# A minibinder against ribonuclease VapC

Target, ribonuclease VapC from Actinomycetes: MTILLDTGPLVAALDGDDKDHVRCSELLQTASGPLLVPVTVMVEVCWLIEKYRGALAEAAFLGSIDNGELELIAVEPKDITRITELVRLYKDLPLGAVDASVIAIAERLGLPAVATLDRRHFSVVRPLHVTAFQLLP

Starting binder, 90 residues: MEETFEELFFELFSSGVGRYFNRRAFFKIIFNLPKKPEDIAEYLRKLLKILEGQIEILEREGEEDPEKREAARRLRRQYEKFKRYLERLE

In silico complex, binder last:
């Protein structure tokens, strides 16, 4: 099963002191299919991990993309159009641009499964391609 | 001249051998990095066990695959460097 990764599970897996570390790291270690990371998520993870864990952890995360264990997904121009719509539609949630980018990419690639720790936001959002996201862990 | 833990860790990935690790081994290496210098020895004990397993697999598969045979040699050299680093800590 292909899994599209949000920021939360990646940060949790990279930080052994995170309360969700065990379940997020186990999810990624045992996933059988491709693990996809939007470039927006990559940047947010880098910023958070450099700040809280330092350069070694940040380089290890980037190394997992460079090594091919995590597959980087670019944002396309049409994703920006969709992100704009989502941020406007869900302004009262609020839905941030990074979360909106995960949704837009999931719609473009036809991906039903999202790894996220923000189950509230991803349960409220109504994606265009499926009835509801399958949320992991 | 003595390499730091961080320099040895980055040598492991710059060598390209990480491409041959199974997913579980790879993420165990990445997700459990030591937070403080005093945690390095415990991390290295775990890392060495993981690398031993990966070396054994690559040596077996390398009987018919020259790239894996070379990867096993590189990984064994890195393993010995980590082992010596750990011995200096203990």
């Amino acid at each position: 099963m292909t899994i599209l990764l949000d920021t939360g599970p990646l940060v949790a897996a990279l930080d052994g002191d995170d309360k969700d570390h065990v379940r997020c790291s186990e999810l990624l270690q045992t996933a059988s299919g491709p693990l996809l990371v939007p470039v927006t998520v990559m940047v947010e993870v880098c910023w958070l991990i450099e700040k809280y864990r330092g350069a070694l952890a940040e380089a290890a995360f980037l190394g997992s993309i460079d090594n091919g264990e995590l597959e980087l997904i670019a944002v396309e121009p049409k994703d920006i159009t969709r992100i704009t719509e989502l941020v406007r539609l869900y302004k009262d949630l609020p839905l941030g641009a990074v979360d909106a980018s995960v949704i837009a990419i999931a719609e473009r690639l036809g991906l039903p499964a999202v790894a996220t720790l923000d189950r509230r936001h991803f349960s409220v959002v109504r994606p265009l391609h499926v009835t509801a996201f399958q949320l992991l862990p | 001249m003595e390499e730091t833990f961080e320099e040895l860790f980055f040598e492991l990935f710059s060598s390209g051998v990480g491409r041959y690790f199974n997913r579980r081994a790879f993420f165990k290496i990445i997700f459990n990095l030591p937070k403080k210098p005093e945690d390095i020895a415990e991390y290295l004990r775990k890392l060495l066990k993981i690398l031993e397993g990966q070396i054994e697999i690559l040596e077996r598969e390398g009987e018919e695959d020259p790239e894996k045979r070379e990867a096993a040699r590189r990984l064994r050299r890195q393993y010995e460097k980590f082992k010596r680093y750990l011995e200096r800590l203990e």

The site was largely helical. One side included target Ala13, Leu14, Leu28 and Leu35, bordered by Glu26, Gln29 and Glu69. The other ran from target Arg53 past Leu56 and Ala60 to Asn67. The binder met it with two helices and their adjoining loops.

Structures and outcomes alike were computed, with nothing measured in a laboratory. Each mutant was compared with the working design, the best so far. Substituted residues are the binder's, and the residues they contacted are the target's.

## The helices and the loop after helix 2

The first mutant combined Phe10Tyr and Phe27Met. Phe10, in helix 1, had rested on Leu56 and Ala59, while Phe27, in helix 2, had lain against Leu28, Gln29, Leu35 and Glu69. The pair was predicted to impair binding. Tyr10 made no consistent contact and Met27 kept only Gln29, although binder Asn32 gained a hydrogen bond to target His21. Either loss of nonpolar contact could have been responsible.

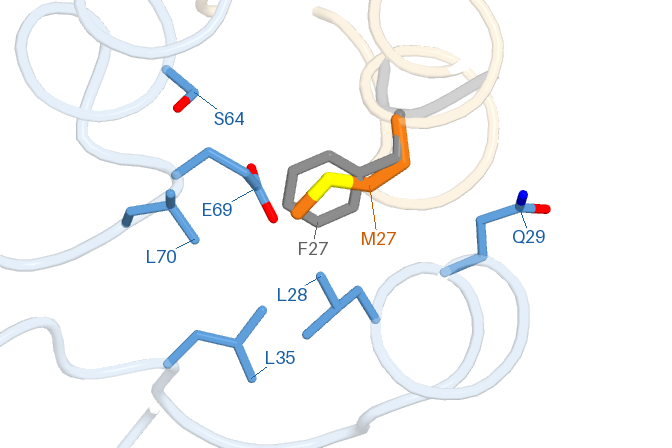
Phe27Met beside target Leu28, Gln29, Leu35 and Glu69, with the old side chain gray, the new one orange and target residues blue. Each close-up shows one of several predicted models, with close polar atoms joined by dashes; a bond that most other predictions lack is treated as absent in the text.

Phe9Leu and Leu33Met came next. Phe9, in helix 1, had touched Leu56. Leu33, in the loop after helix 2, had contacted Leu56 and Ala57 and hydrogen-bonded to Arg53 through its backbone. This mutant was a poorer predicted binder. All those contacts survived and Met33 also reached Ala60, so the contacts did not explain the decline.

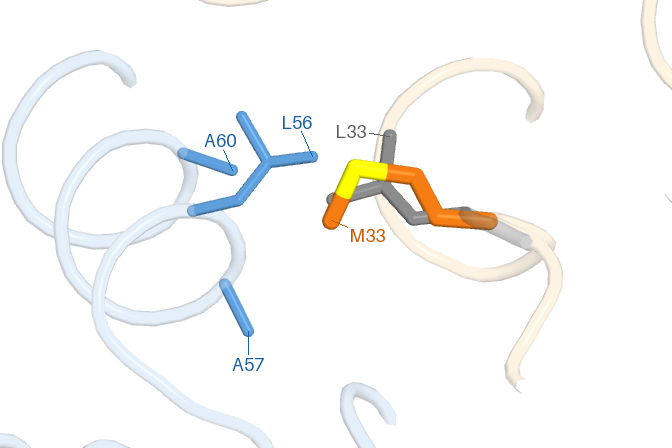
Leu33Met with target Leu56, Ala57 and Ala60.

Phe31Leu altered a helix 2 ring that had sat among Ala13, Leu14, Ser25 and Leu28, and Leu33His replaced the leucine beside Leu56 and Ala57. The mutant was predicted to bind far worse and could not be placed reliably on the target. A polar histidine may have suited that nonpolar surface poorly, but the two substitutions were not separated.

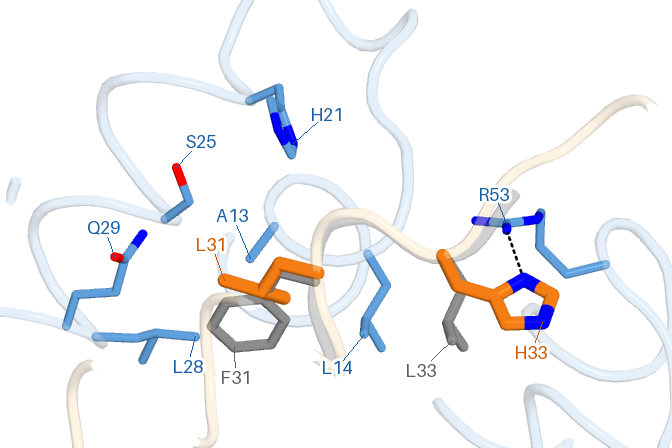
Phe31Leu and Leu33His with target Ala13, Leu14, Ser25, Leu28 and Arg53.

## The polar rim and the center of helix 2

Arg24His was paired with Asn32Tyr. Arg24, in helix 2, had formed a salt bridge with Glu26 and a hydrogen bond to Gln29, whereas the loop residue Asn32 had only grazed His21. The combination was computed to be strongly unfavorable. His24 merely leaned on Gln29, Tyr32 found no lasting partner, and binder Phe31 picked up a contact with Gln29. Histidine is shorter than arginine and usually neutral, so the lost salt bridge was a plausible cause.

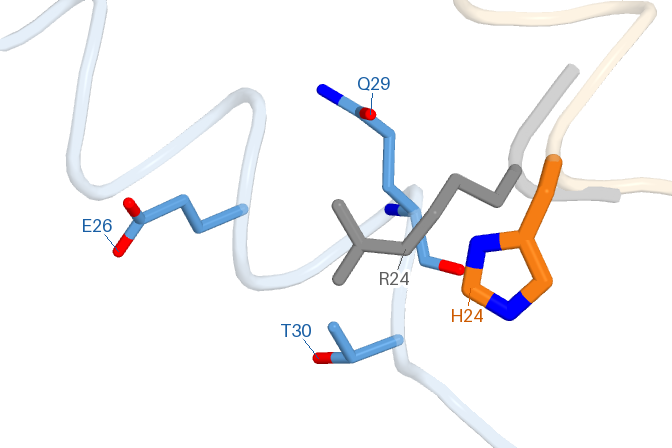
Arg24His near target Glu26, Gln29 and Thr30.

Arg24Leu and Lys35Ile changed two charged residues: the arginine paired with Glu26, and a loop lysine that had lain against Asp17 and Arg53, forming a salt bridge with Asp17. Predicted binding fell sharply, and no dependable bound arrangement emerged. Neither hydrocarbon side chain could pair with a carboxylate, which may have left the target's acidic groups poorly accommodated.

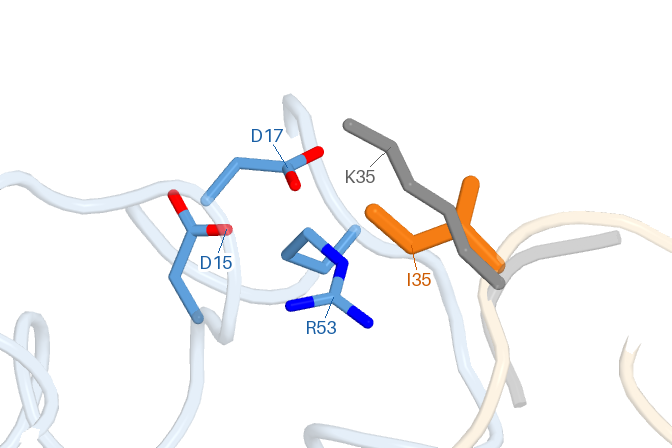
Lys35Ile near target Asp15, Asp17 and Arg53.

Another mutant carried Phe27Leu and Leu33Thr, at the ring facing Leu28 and Leu35 and the leucine facing Leu56 and Ala57. These were predicted to be severely damaging, and the binder's position became uncertain. Both substitutions reduced nonpolar bulk, perhaps weakening the hold on two patches at once.

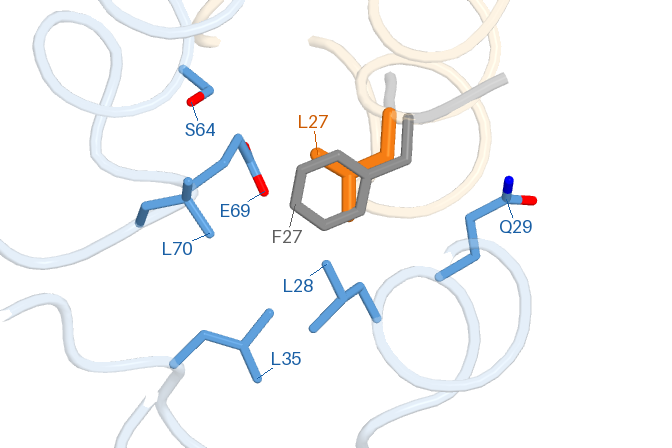
Phe27Leu with target Leu28, Gln29, Leu35 and Glu69.

Phe5Val changed a helix 1 residue that had brushed Leu56, and Arg19Met a loop residue whose backbone had hydrogen-bonded to Asn67. Together they were predicted to impair binding. Val5 had no regular contact, Met19 lay against Asn67 without the hydrogen bond, and binder Phe13 gained contact with Leu56. Since methionine has the same backbone groups as arginine, the missing bond suggested a shifted loop.

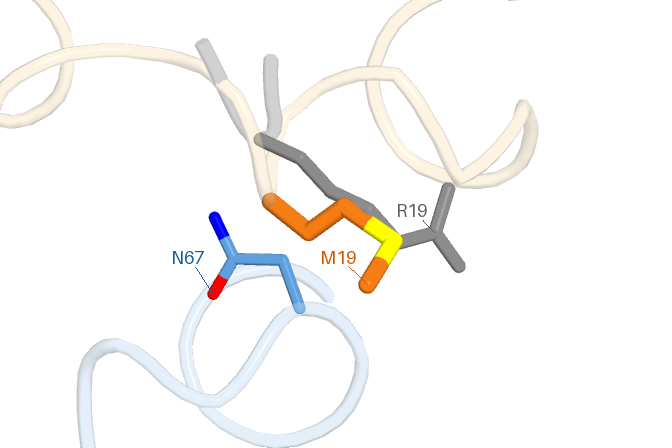
Arg19Met beside target Asn67.

Phe27Tyr, made alone, added one hydroxyl to the ring lying against Leu28, Gln29, Leu35 and Glu69. The mutant was predicted to bind much worse, with no trustworthy placement on the target. Here the effect belonged to one position. The pocket probably lacked room or a hydrogen-bonding partner for the hydroxyl, and burying an unpaired polar group is costly.

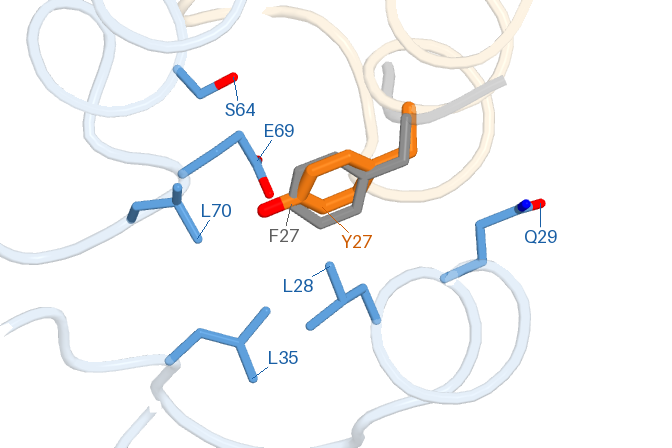
Phe27Tyr among target Leu28, Leu35, Ser64, Glu69 and Leu70.

## The loops flanking helix 2

Phe9Leu returned, this time with Lys35His. Phe9 had touched Leu56, and Lys35 had contacted Arg53 and paired with Asp17. The substitutions were predicted to be tolerated, with no clear gain, and were not kept. Leu9 still met Leu56, and His35 hydrogen-bonded to Asp17. Elsewhere, binder Phe13 reached Leu56, and binder Arg19 gained a salt bridge with Asp66 and contact with Asn67. Binder Arg23 lost its packing against Gln29 and Leu35 and its salt bridge with Glu69. These shifts may have offset one another.

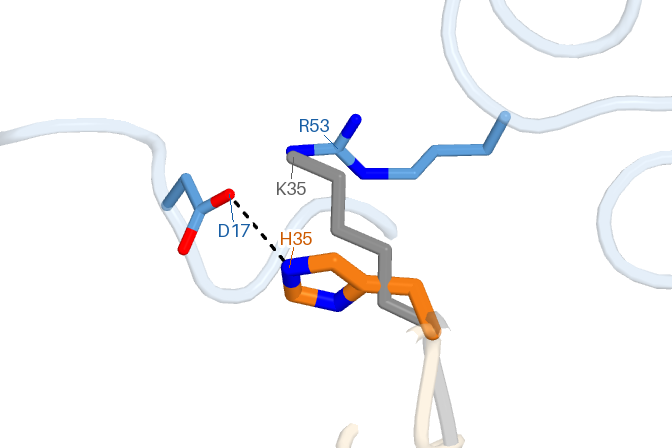
Lys35His with target Asp17 and Arg53.

Arg19Gln and Pro34Met involved both loops. Arg19 had made its backbone hydrogen bond to Asn67, and Pro34 had lightly touched Arg53. This was a far poorer predicted binder, for which no convincing complex was found. Proline restricts the backbone, so its removal may have loosened the loop carrying binder Leu33, though the loss of the arginine could also have mattered.

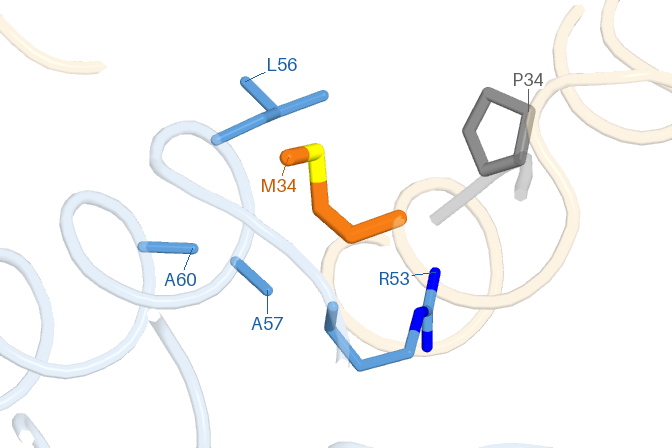
Pro34Met, laid onto the working design's pose, near target Arg53, Leu56, Ala57 and Ala60.

Lys35His was then tested alone, again replacing the lysine against Asp17 and Arg53. Predicted binding was essentially unchanged, and the lysine was retained. His35 touched only Arg53, and binder Leu33 lost its backbone hydrogen bond to that residue. The Asp17 salt bridge therefore seemed dispensable. Because adding Phe9Leu had made little difference, Leu33Met became the likelier culprit in the second mutant.

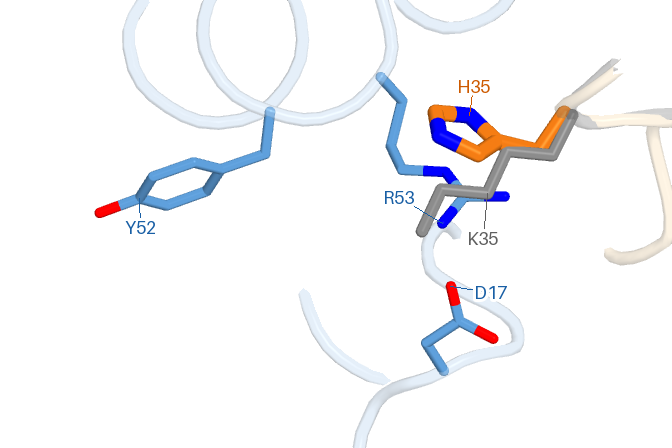
Lys35His with target Asp17, Tyr52 and Arg53.

## The aromatic face of helix 2

Phe26Leu shrank a side chain that had rested on Ser64, Asn67 and Glu69, while Leu33Phe enlarged the one against Leu56 and Ala57. The pair was computed to be highly unfavorable, leaving the binding geometry unresolved. Leucine may have covered too little surface at position 26, or the rigid ring may have fitted badly at 33.

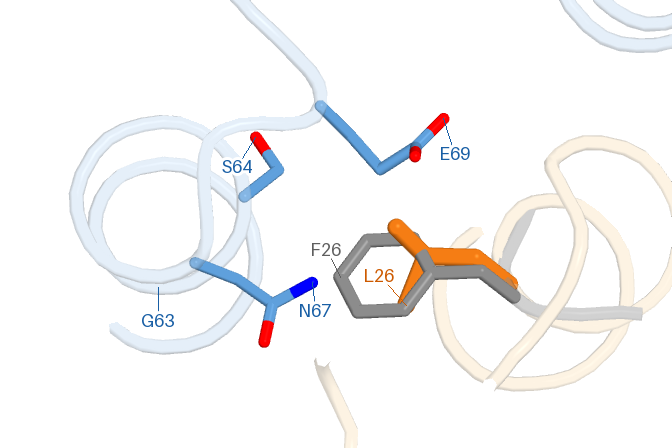
Phe26Leu, laid onto the working design's pose, with target Gly63, Ser64, Asn67 and Glu69.

Phe31Tyr was combined with Asn32Leu. Phe31 had contacted Ala13, Leu14, Ser25 and Leu28, and Asn32 had been at the edge of His21. A large loss of binding was predicted, and the binder had no well-defined placement. The hydroxyl might have crowded the target, or leucine might have suited the loop less well than asparagine.

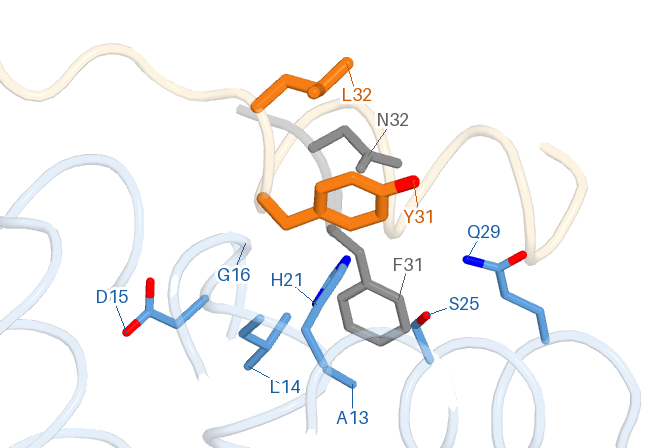
Phe31Tyr and Asn32Leu near target Ala13, Leu14, His21 and Ser25.

Phe27Ile and Leu33Ile put isoleucine at the positions facing Leu28 and Leu35 on one side and Leu56 and Ala57 on the other. They were predicted to impair binding greatly, and the modelled complex was unreliable. Isoleucine is nonpolar but branches close to the backbone, which suggested that shape mattered as well as hydrophobicity at one or both positions.

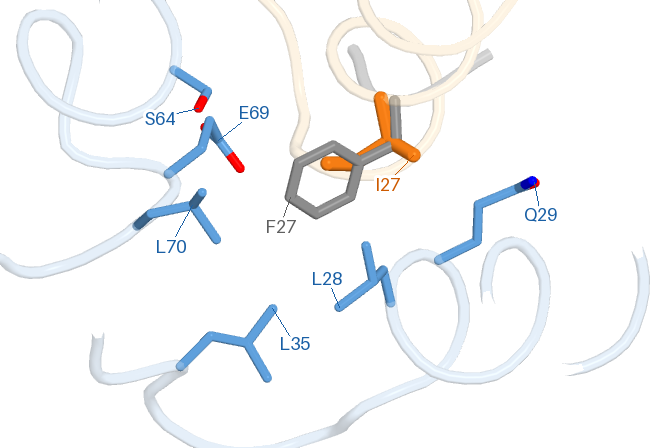
Phe27Ile with target Leu28, Gln29, Leu35 and Leu70.

## Helix 1 and the edges of the site

Glu6Asp shortened a helix 1 side chain that had touched Leu56, and Gly18Met added one at a loop position that had skimmed Asn67. The mutant was predicted to bind better and became the working design. Asp6 still met Leu56, Met18 remained marginal, and binder Phe10 lost contact with Leu56 and Ala59. The contacts offered no explanation for the gain, and neither substitution could be credited alone.

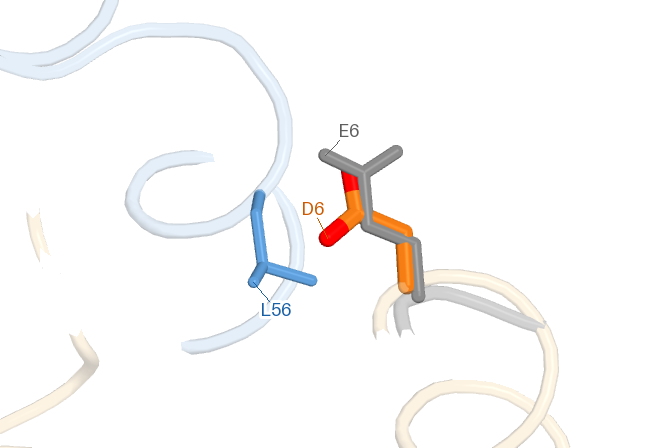
Glu6Asp beside target Leu56.

On that background, Phe13Leu and Phe31Thr replaced two rings. Phe13, in helix 1, had contacted Ala60 and Gly63, and Phe31 had contacted Ala13, Leu14, Ser25 and Leu28. The pair was predicted to be advantageous and was carried forward. Leu13 kept both contacts and added Ala59 and a backbone hydrogen bond to Asn67, while Thr31 touched only Ala13 and Ser25. Binder Arg19 recovered its backbone bond to Asn67, and binder Lys28 reached Gln29. Smaller side chains may have let the helices settle closer. A ring at 31 was evidently not essential here, so size alone seemed unlikely to explain the earlier Phe31Leu mutant.

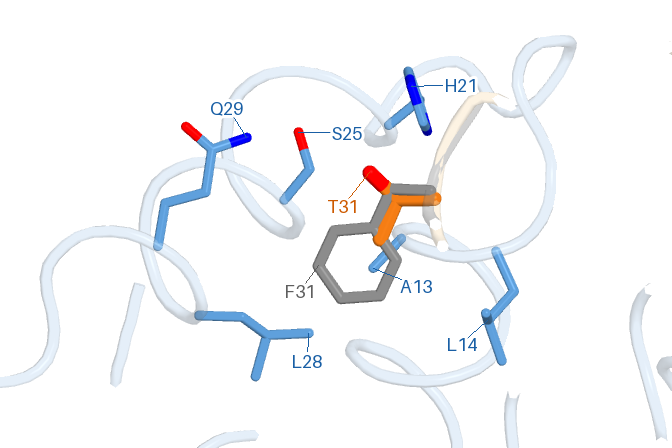
Phe31Thr with target Ala13, Leu14, Ser25 and Leu28.

Phe10Tyr was next made alone in the updated working design, where Phe10 again lay against Leu56 and Ala59. It was predicted to improve binding and was kept. Tyr10 preserved both contacts, and binder Lys35 regained contact with Asp17. The hydroxyl formed no evident bond to the target, leaving the reason unclear. The result cast suspicion on Phe27Met in the first mutant, although the background had since changed.

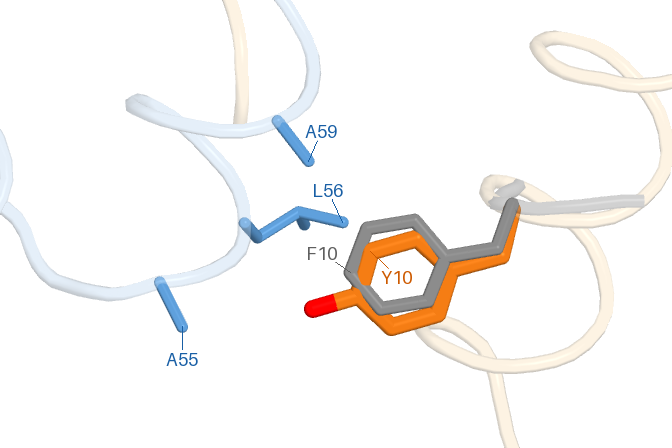
Phe10Tyr with target Ala55, Leu56 and Ala59.

## The whole interface

The best design carried Glu6Asp, Phe10Tyr, Phe13Leu, Gly18Met and Phe31Thr. It was predicted to bind far better than the starting design, and its interface was modelled with confidence.

Final sequence: MEETFDELFYELLSSGVMRYFNRRAFFKIITNLPKKPEDIAEYLRKLLKILEGQIEILEREGEEDPEKREAARRLRRQYEKFKRYLERLE

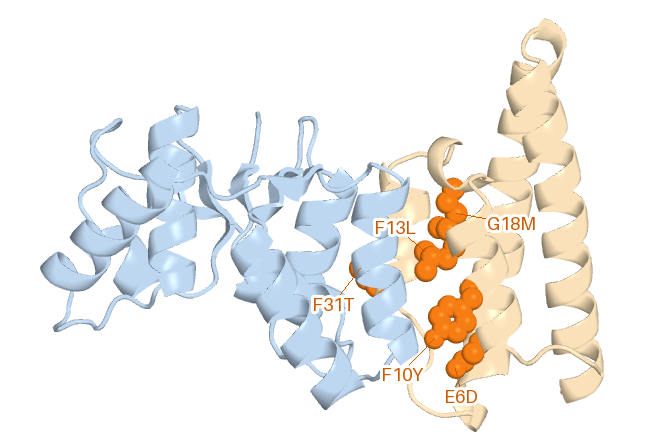
The final complex, with the target pale blue, the binder pale orange and side chains that differ from the start as orange spheres.

The predictions favored a nonpolar core with a polar rim. At its center was binder Phe27, against target Leu28, Leu35 and Leu70. Binder Leu33 met target Leu56 and Ala57, binder Phe26 covered target Ser64 and Asn67, and the untested binder Ile30 met target Ala60. Along helix 1, binder Phe5, Phe9 and Tyr10 surrounded target Leu56, with leucine apparently acceptable at 9. The smaller binder Leu13 and Thr31 were favored as a pair, as were Asp6 and Met18.

At the rim, the best design kept binder Arg19, Arg23 and Arg24, paired with target Asp66, Glu69 and Glu26 respectively. Arg23, never varied, also hydrogen-bonded to the backbone of target Ala31 and Gly33. Binder position 35 accepted lysine or histidine.

The predictions argued most directly against a hydroxyl on the ring at binder position 27. They also discouraged aliphatic residues there, any tested replacement of Leu33, and loss of Arg19, Arg24, Phe26, Asn32 or Pro34, though that evidence came entirely from double mutants.